Nanobody substitutions against Floricoccus thiamine diphosphokinase

The target is thiamine diphosphokinase from Floricoccus: MNEKILIVCSKSHIDLAREYKDYYKIGVERGCLDLIKAGLPINYAVGDFDSVSEDEFKEIEAYSDELVRFPAAKDLIDGEIAIQYAVSRKPQEVVFIADGSRIDMTIAAVGLVAEYDVILRNDDNYCYLLKEGNNFVPYKEGYKYISFLSFDKSLVNIRGFLYNAENLAVSWKSVNATSNEFVDKVGGNVEVFSGQTLAFYCN

The starting nanobody, numbered sequentially like the target, is: QVQLAESGGGLVQPGGSLRLSCSASGGTSGIFDMGWYRQAPGKQRELVASIFLPGPEPTNYADSVKGRFTISRDNVEKRVYLEMNNLKPEDTAVYYCNAQVRRYDYWGQGTQVTVSS

This is the structural model for those sequences.
């Protein structure tokens, strides 16, 4: 299976129809309504749906190929189940749209990126896990910064950016690899020797 | 560590049936997906069937086995089954059980299925 999957947990200003037309679409709770508003099908709707009205639920049900209800749970729990389902489909890529307004939920969502190797995206952010070894980190239009962080500690080489480093220790307790920038419209390279390194495109 | 044990392989004539079983033990609480892969000599390991354990239905079937193979599960025992019907010589392979916890895959030792007259 080489499908690409979009999971929508929250609203955004991202043009979902333009960017994710060919993705398999998963809606989480009210995120299902955001897919409907974008004129997109819902291939899999998931959640307890306690936060939607009866009329909204009927609309979600009508637009969904499959709908699965789980017992009442916090938003992040529903998002993790959706990620597990997405990963179980053996996809090429998973993009998870989640609002960044709460810092505690943002930290938890970045934790899901690290735990499941999925992409977190919202209006101002695009976050993913680098692979062990060499990673090409492409330029992406619309982001000002490229940052590298680790929840633990990682060892990397950073090459082809504005600020480069060899054998750099990256951790969550250090800002030594944040707020980097691309020097061209191609990209740079990050070689990961050990640990888990997260890449953040940010505005 | 998750440990997986397969059973049910063997020799069968074309058109015959087999039922594979896989049990998971060890740290099984985080398993959200289980399934079957197969590898024929000189070929890469390929997905046969898999199931998202929290969900109501199987998740994946390879096109070559749709309508002939059925995956099922017992969530209480952390066990999955592959019912293989109308077997063909092309189904000959080592069949591996797989389980996924977060981004990590765990594999059994494999069980041989041979379809030959």
């Amino acid at each position: 299976m080489n499908e690409k999957i979009l999971i929508v947990c929250s609203k955004s200003h991202i043009d979902l129809a333009r960017e994710y037309k060919d993705y398999y679409k998963i809606g989480v709770e009210r995120g299902c309504l955001d897919l409907i508003k974008a004129g997109l099908p819902i291939n899999y709707a998931v959640g307890d749906f306690d936060s939607v009205s009866e009329d909204e639920f009927k609309e979600i049900e009508a637009y969904s190929d499959e709908l699965v209800r789980f017992p009442a749970a916090k938003d992040l729990i529903d998002g993790e189940i959706a990620i597990q389902y997405a990963v179980s489909r053996k996809p090429q890529e998973v993009v998870f749209i989640a609002d960044g307004s709460r810092i505690d939920m943002t930290i938890a969502a970045v934790g899901l990126v690290a735990e499941y190797d999925v992409i977190l995206r919202n209006d101002d952010n695009y976050c993913y896990l680098l692979k062990e070894g060499n990673n090409f980190v492409p330029y992406k239009e619309g982001y000002k910064y490229i940052s590298f962080l680790s929840f633990d500690k990682s060892l990397v080489n950073i090459r082809g950016f504005l600020y480069n480093a060899e054998n750099l220790a990256v951790s969550w307790k250090s800002v030594n690899a944040t707020s980097n920038e691309f020097v061209d419209k191609v990209g740079g390279n990050v070689e990961v020797f050990s640990g888990q390194t997260l890449a953040f495109y940010c505005n | 560590q998750v440990q997986l044990a397969e059973s049910g392989g063997g020799l069968v004539q074309p058109g015959g049936s087999l039922r594979l079983s896989c049990s998971a033990s060890g740290g099984t609480s985080g398993i959200f997906d289980m399934g079957w892969y197969r590898q024929a000599p000189g070929k890469q390991r390929e997905l046969v069937a898999s199931i998202f354990l929290p969900g109501p239905e199987p998740t994946n079937y390879a096109d070559s086995v749709k309508g002939r193979f059925t995956i099922s599960r017992d969530n209480v025992e952390k066990r999955v089954y592959l019912e293989m019907n109308n077997l063909k010589p092309e189904d000959t392979a080592v069949y591996y059980c797989n389980a996924q916890v977060r981004r990590y895959d765990y594999w059994g030792q494999g069980t041989q299925v041979t379809v030959s007259s």

All structures and binding effects here come from computational prediction, not from laboratory tests.

Problem: The binder's Phe52 (CDR2) rests on target Gln84, Tyr85 and Ser88. In CDR3, Arg102 meets target Tyr116 and salt-bridges Glu115, while Tyr104 grazes Gln196. Do Phe52 to Leu, Arg102 to Lys and Tyr104 to Glu improve affinity over the incumbent, the best design so far?

Solution: No, predicted affinity is far poorer. No reliable complex emerges. Leucine may cover the target helix less well than a ring, but any of the three could be responsible.

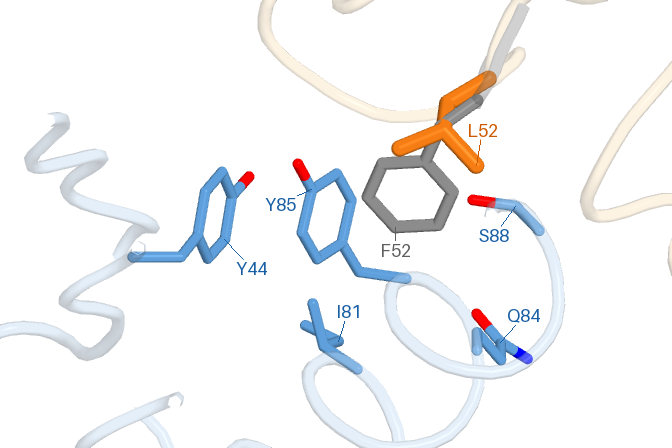
Phe52 to Leu on the incumbent's pose near target Gln84, Tyr85 and Ser88, with old side chain gray, new orange and target blue. Throughout, dashed lines are the polar contacts of just the one model drawn; a bond that most other predictions lack is treated as absent in the text.

Problem: In CDR1, Phe32 lies against target Gln84, Val87 and Tyr116, and Asp33 touches Ser88 and salt-bridges Lys90. Is binding lost with Phe32 to Ala and Asp33 to Asn?

Solution: Yes, predicted binding declines sharply. The binder cannot be placed with confidence, perhaps because a large hydrophobic surface and a charge disappear together.

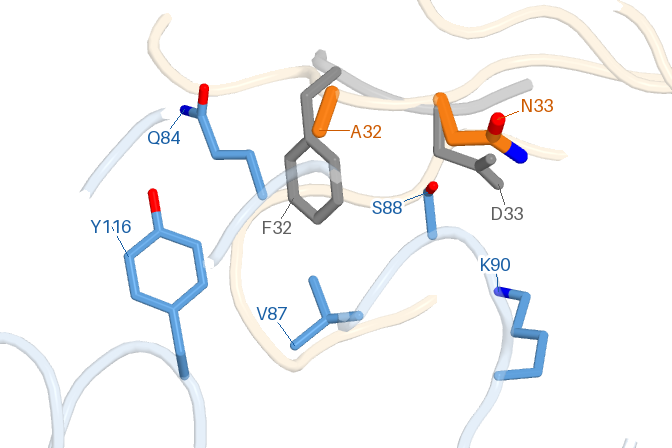
Phe32 to Ala and Asp33 to Asn near target Val87, Lys90 and Tyr116.

Problem: Phe52 covers the target's Tyr85 helix, and Arg102 pairs with target Glu115. Would Phe52 to Tyr with Arg102 to Gly mature affinity?

Solution: No, predicted affinity stays about flat, and the incumbent stands. Tyr52 keeps all the ring's contacts, while Gly102 only brushes Glu115 and Tyr116. The salt bridge seems dispensable, unless tyrosine offsets its loss.

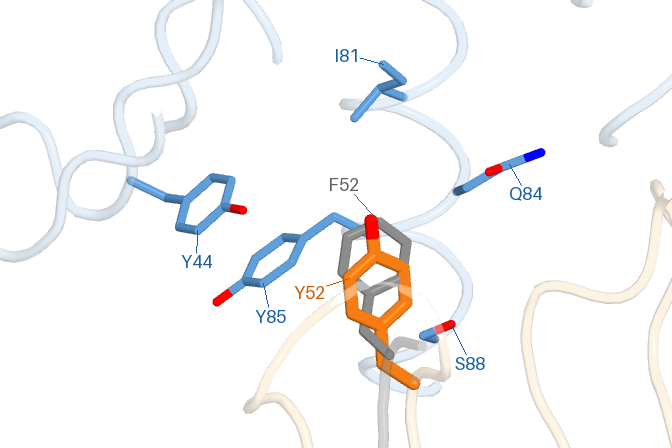
Phe52 to Tyr near target Gln84, Tyr85 and Ser88.

Problem: Phe32 touches target Val87 and Tyr116, and Pro54 (CDR2) touches target Phe70. Predict how Phe32 to Leu with Pro54 to Glu affects target engagement.

Solution: Engagement is probably much weaker. The pose becomes uncertain. Leucine may underfill the ring's site, and glutamate may be a poor partner for Phe70.

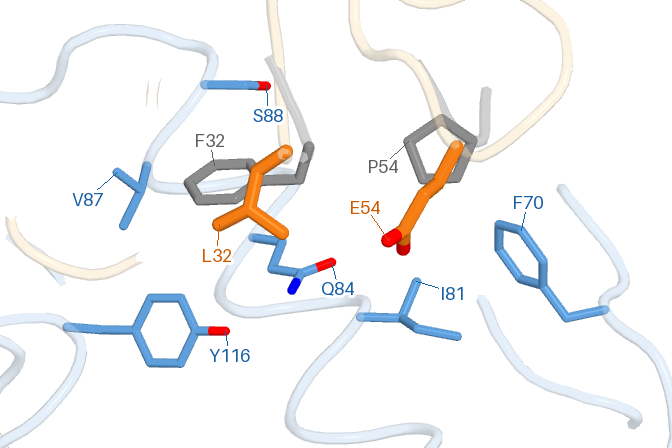
Phe32 to Leu and Pro54 to Glu on the incumbent's pose near target Phe70, Val87 and Tyr116.

Problem: Ser50 (CDR2) skims target Ser88 and Lys90, and Phe52 covers Tyr85. Do Ser50 to Pro and Phe52 to Leu weaken or strengthen the association?

Solution: They weaken it greatly in the prediction. No dependable pose results. Proline may distort the binder's backbone, and position 52 again lacks its ring.

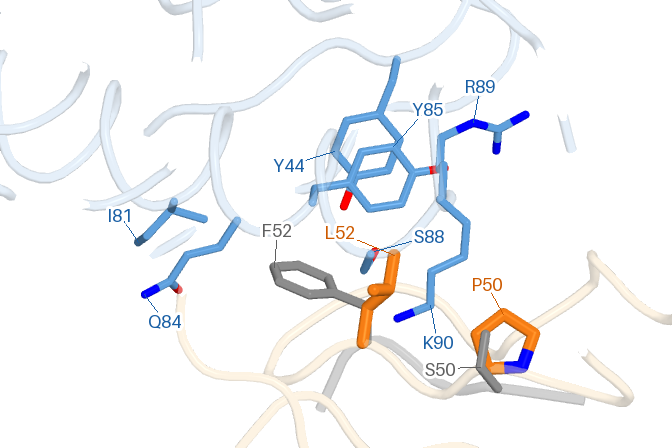
Ser50 to Pro and Phe52 to Leu on the incumbent's pose near target Tyr85, Ser88 and Lys90.

Problem: Asp33 pairs with target Lys90, which Asn98 (CDR3) just reaches. Do Asp33 to Thr and Asn98 to Arg give better affinity than the incumbent has?

Solution: No, expected affinity is much poorer. The binder finds no convincing placement. Removing an acid while adding a base near Lys90 plausibly causes repulsion.

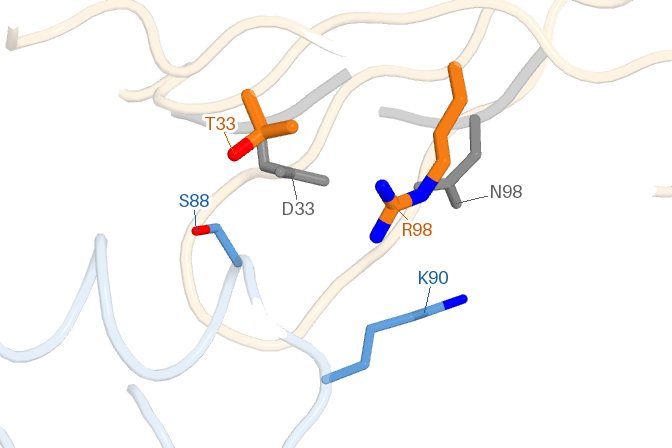
Asp33 to Thr and Asn98 to Arg near target Ser88 and Lys90.

Problem: Asp33 contacts target Ser88 and Lys90, while Gly55 (CDR2) has no lasting partner. Is binding lost with Asp33 to Val and Gly55 to Glu?

Solution: No, predicted binding is gained, and this design becomes the incumbent. Val33 keeps Ser88 without the salt bridge, and Glu55 meets target Pro71. Phe52 trades Ser88 for target Phe70 and Ile81, and the binder's Pro56 also reaches Phe70, though its Asn60 loses a hydrogen bond to Ser88. Added hydrophobic contact may outweigh the polar losses.

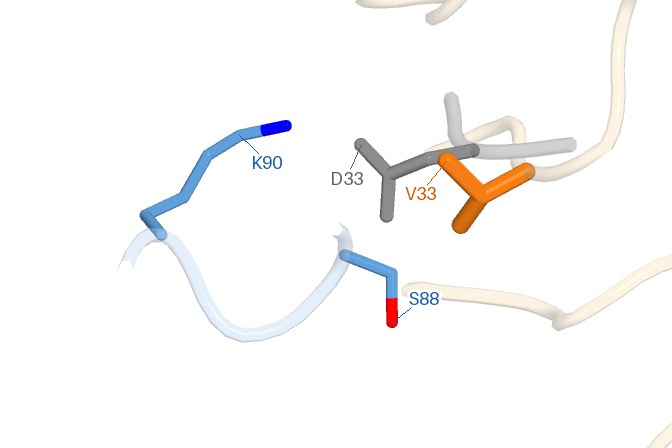
Asp33 to Val near target Ser88 and Lys90.

Problem: Pro54 and Pro58 of CDR2 both lean on target Phe70. Would Pro54 to Gly with Pro58 to Val mature affinity?

Solution: Yes, modelled affinity matures, giving a new incumbent. The pose shifts: Gly54 has no steady partner, Val58 settles on target Tyr85 and Arg89, and Phe52 returns to Ser88. Target Tyr44 gains contact with Pro56 and a hydrogen bond from Glu55's backbone. Shedding two prolines may let the loop fit more closely.

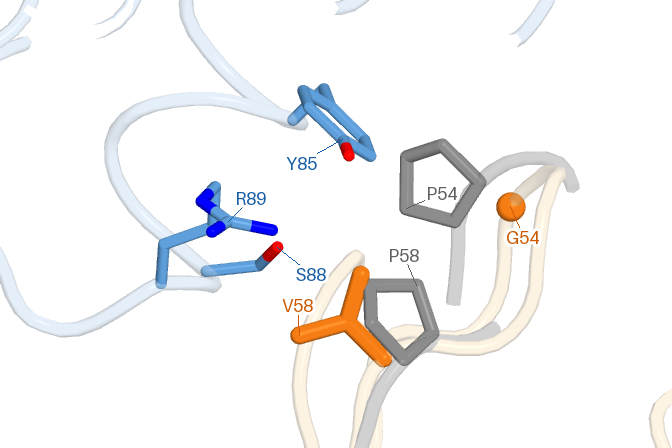
Pro54 to Gly and Pro58 to Val near target Tyr85, Ser88 and Arg89, with the old binder laid onto the new pose.

Problem: Phe52 covers target Gln84, Tyr85 and Ser88. Arg102 now salt-bridges target Glu80 and touches Glu115 and Tyr116. Predict the consequence of Phe52 to Thr with Arg102 to Asn.

Solution: Engagement is probably far weaker. No trustworthy complex forms. Since Gly102 was tolerated alongside Tyr52, the missing ring is the likelier cause.

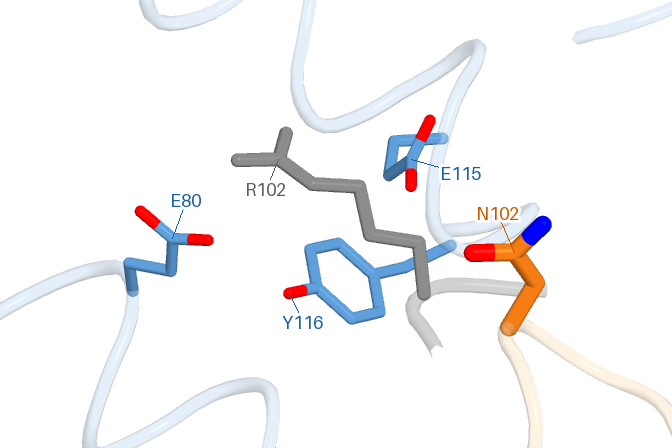
Arg102 to Asn near target Glu80, Glu115 and Tyr116.

Problem: Gly30 (CDR1) has no regular partner, and Tyr104 grazes target Glu115 and Gln196. Do Gly30 to Asn and Tyr104 to Lys weaken or strengthen the association?

Solution: They are predicted to weaken it substantially. Neither new residue holds a contact, and the binder's Arg103 loses its hydrogen bond to target Ala114's backbone. These small changes hardly explain so large a drop.

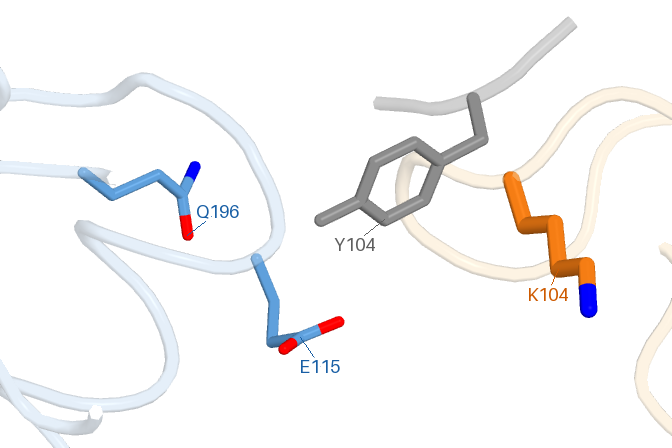
Tyr104 to Lys near target Glu115 and Gln196.

Problem: Phe32 sits on target Gln84, Val87 and Tyr116, Ser50 skims Lys90, and Arg102 pairs with Glu80. Do Phe32 to Tyr, Ser50 to Tyr and Arg102 to Lys beat the incumbent's affinity?

Solution: No, computed affinity is far poorer. Tyr32 keeps its partners, Tyr50 touches Lys90 and hydrogen-bonds to Ser88's backbone, and Lys102 pairs with Glu115. However, Val58 leaves Tyr85 and Arg89, and Asn60 loses its bond to Ser88, suggesting that bulky Tyr50 displaces CDR2.

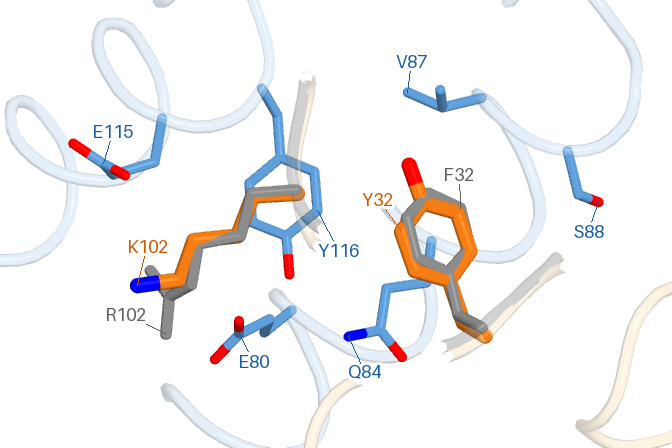
Phe32 to Tyr and Arg102 to Lys near target Val87, Glu115 and Tyr116.

Problem: Gln100 (CDR3) lightly touches target Val87 and Lys90, and Arg102 meets Glu80, Glu115 and Tyr116. Is binding lost with Gln100 to Asn and Arg102 to Met?

Solution: Yes, modelled binding falls steeply. The placement is unreliable. Shorter reach and lost charge may contribute, though the earlier tolerance of Gly102 leaves the cause unclear.

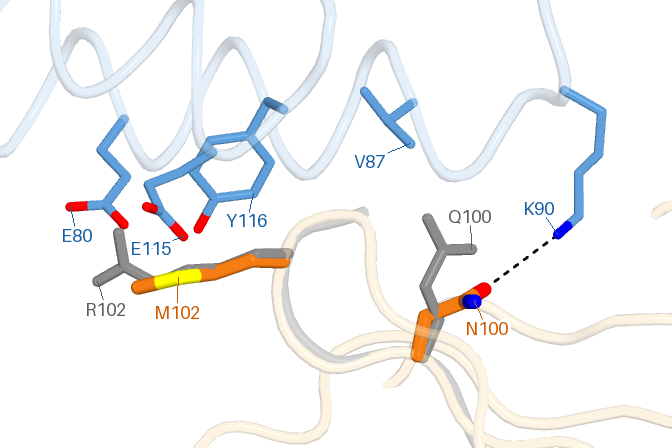
Gln100 to Asn and Arg102 to Met near target Glu80, Lys90 and Glu115.

Problem: Pro56 nestles against target Tyr44, Glu66 and Tyr85, and Arg102 pairs with Glu80. Would Pro56 to Ile with Arg102 to Phe mature affinity?

Solution: No, predicted affinity erodes badly. The binder shifts, with Ile56 on target Phe70 and Ile81 and Phe102 on Glu115 and Tyr116. CDR3 gains bonds to Lys90, but Glu55 loses Tyr44 and Val58 loses Tyr85. Pro56 may be what holds CDR2 in shape.

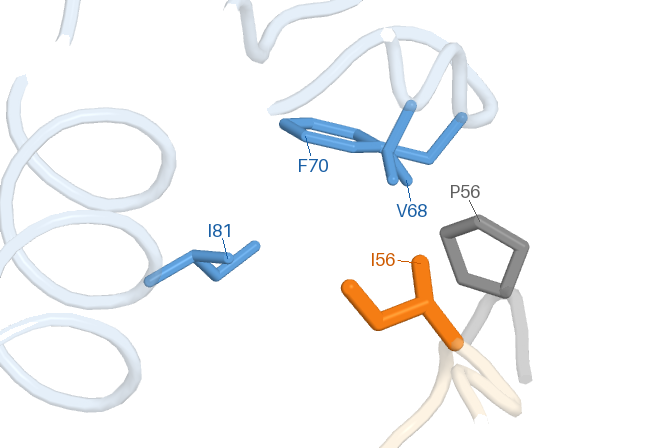
Pro56 to Ile near target Val68, Phe70 and Ile81, with the old binder laid onto the new pose.

Problem: Phe32 contacts target Val87 and Tyr116, Ser50 brushes Lys90, and Glu55's backbone bonds to Tyr44. Predict the effect of Phe32 to Leu, Ser50 to Glu and Glu55 to Met.

Solution: Engagement is probably much weaker. No credible pose appears. Leu32 features in a second setback, which casts suspicion on it without isolating it.

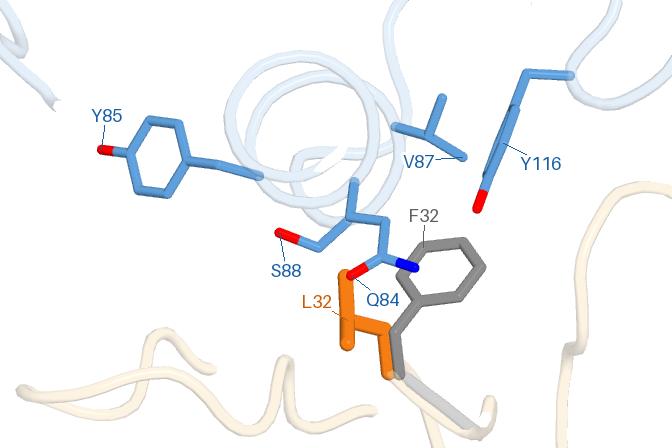
Phe32 to Leu on the incumbent's pose near target Gln84, Val87 and Tyr116.

Problem: Glu55 bonds to target Tyr44 through its backbone, and Tyr104 skims Glu115 and Gln196. Do Glu55 to Asp and Tyr104 to Phe weaken or strengthen the association?

Solution: They weaken the modelled association markedly. The pose moves, and neither new residue keeps a partner. Pro56 abandons Tyr44 and Tyr85 for Phe70, and Val33 leaves Ser88. Even conservative substitutions may alter loop shape.

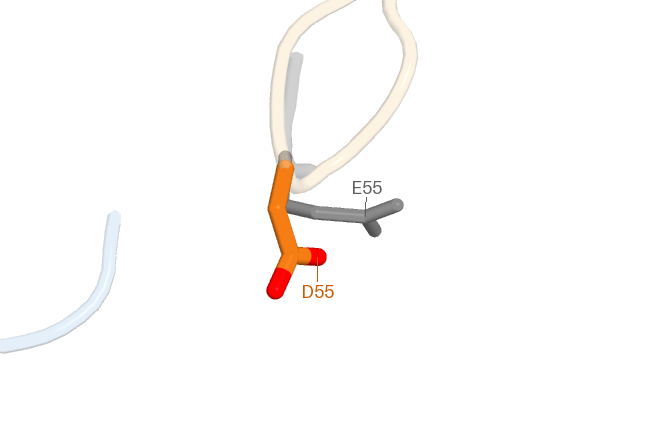
Glu55 to Asp, with the old binder laid onto the new pose and no target residue near enough to draw.

Problem: Phe52 covers target Gln84, Tyr85 and Ser88, Gln100 grazes Val87 and Lys90, and Val101 (CDR3) lacks a steady contact. Do Phe52 to Tyr, Gln100 to Glu and Val101 to Ile improve on the incumbent's affinity?

Solution: Yes, predicted affinity is better, and this design takes over. Tyr52 keeps the ring's contacts, Glu100 salt-bridges Lys90, and Ile101 remains unengaged, while Arg103 loses a hydrogen bond to target Gln196. The new charge pair is a plausible, unproven source of the gain.

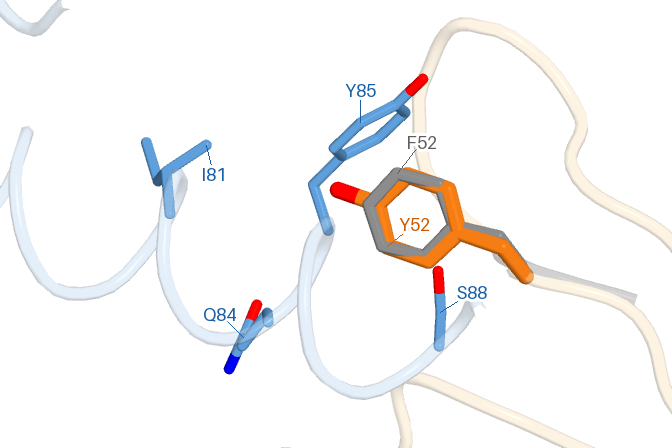
Phe52 to Tyr near target Gln84, Tyr85 and Ser88.

Problem: Tyr52 lies along the target's Tyr85 helix, and Glu55's backbone holds target Tyr44. Is binding lost with Tyr52 to Arg and Glu55 to Asp?

Solution: Yes, expected binding drops heavily. The complex cannot be modelled confidently. Both the lost ring and Asp55 echo earlier setbacks, so either could be the cause.

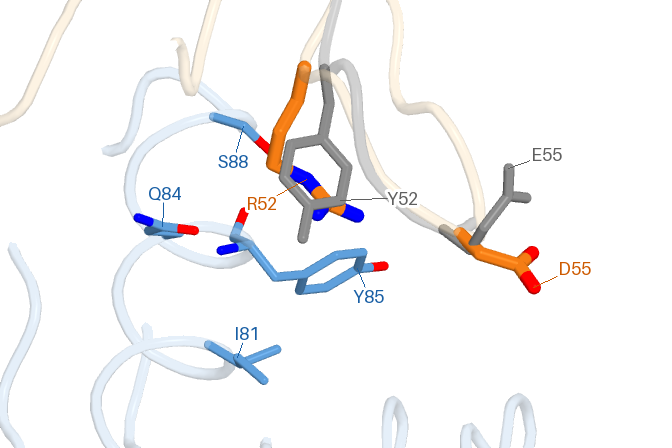
Tyr52 to Arg and Glu55 to Asp on the incumbent's pose near target Gln84, Tyr85 and Ser88.

Problem: Phe32 spans target Gln84, Val87 and Tyr116, and Tyr104 now hydrogen-bonds to Gln196. Would Phe32 to Ile with Tyr104 to Arg mature affinity?

Solution: No, computed affinity erodes severely. Ile32 retains only Gln84, Arg104 merely brushes Glu115, and Tyr52 loses Gln84. Isoleucine seems unable to span the two target helices as the ring does.

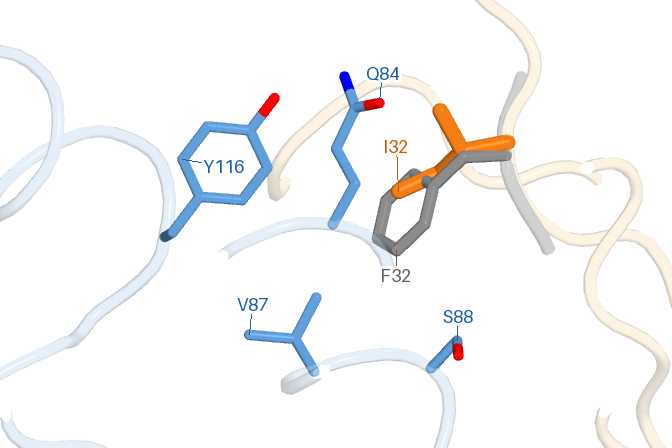
Phe32 to Ile near target Gln84, Val87 and Tyr116.

The best design, predicted to bind far better than the start, carries Val33, Tyr52, Gly54, Glu55, Val58, Glu100 and Ile101: QVQLAESGGGLVQPGGSLRLSCSASGGTSGIFVMGWYRQAPGKQRELVASIYLGEPEVTNYADSVKGRFTISRDNVEKRVYLEMNNLKPEDTAVYYCNAEIRRYDYWGQGTQVTVSS

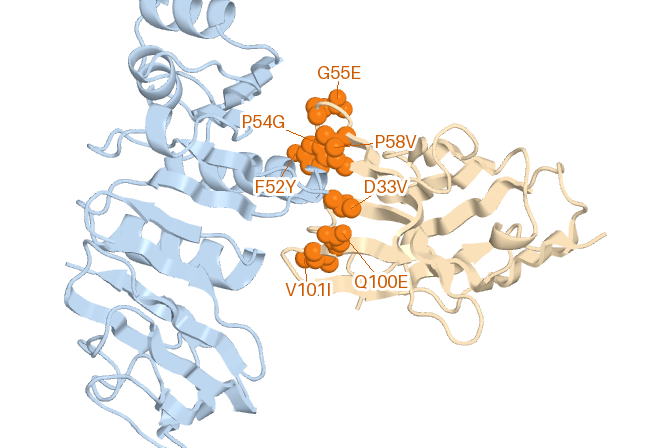
The final complex, with target pale blue, binder pale orange and substituted side chains as orange spheres.

The predictions favor two aromatic anchors on the binder: Phe32 against target Gln84, Val87 and Tyr116, and Phe or Tyr at 52 against Gln84, Tyr85 and Ser88. Around them, they favor compact Val33 on Ser88, Glu55 and Pro56 at Tyr44, Val58 on Tyr85 and Arg89, and acidic Glu100 facing Lys90. The binder's Asn60 and Arg103, never substituted, bond to the target backbone at Ser88 and at Ala114 and Glu115. Arg102 complements Glu115, although one design tolerates glycine there.

The predictions disfavor nonaromatic residues at 32 or 52, added positive charge near target Lys90, and replacing the binder's Ser50, Pro56 or Tyr104. Because every design combines substitutions, these preferences for single positions remain inferences.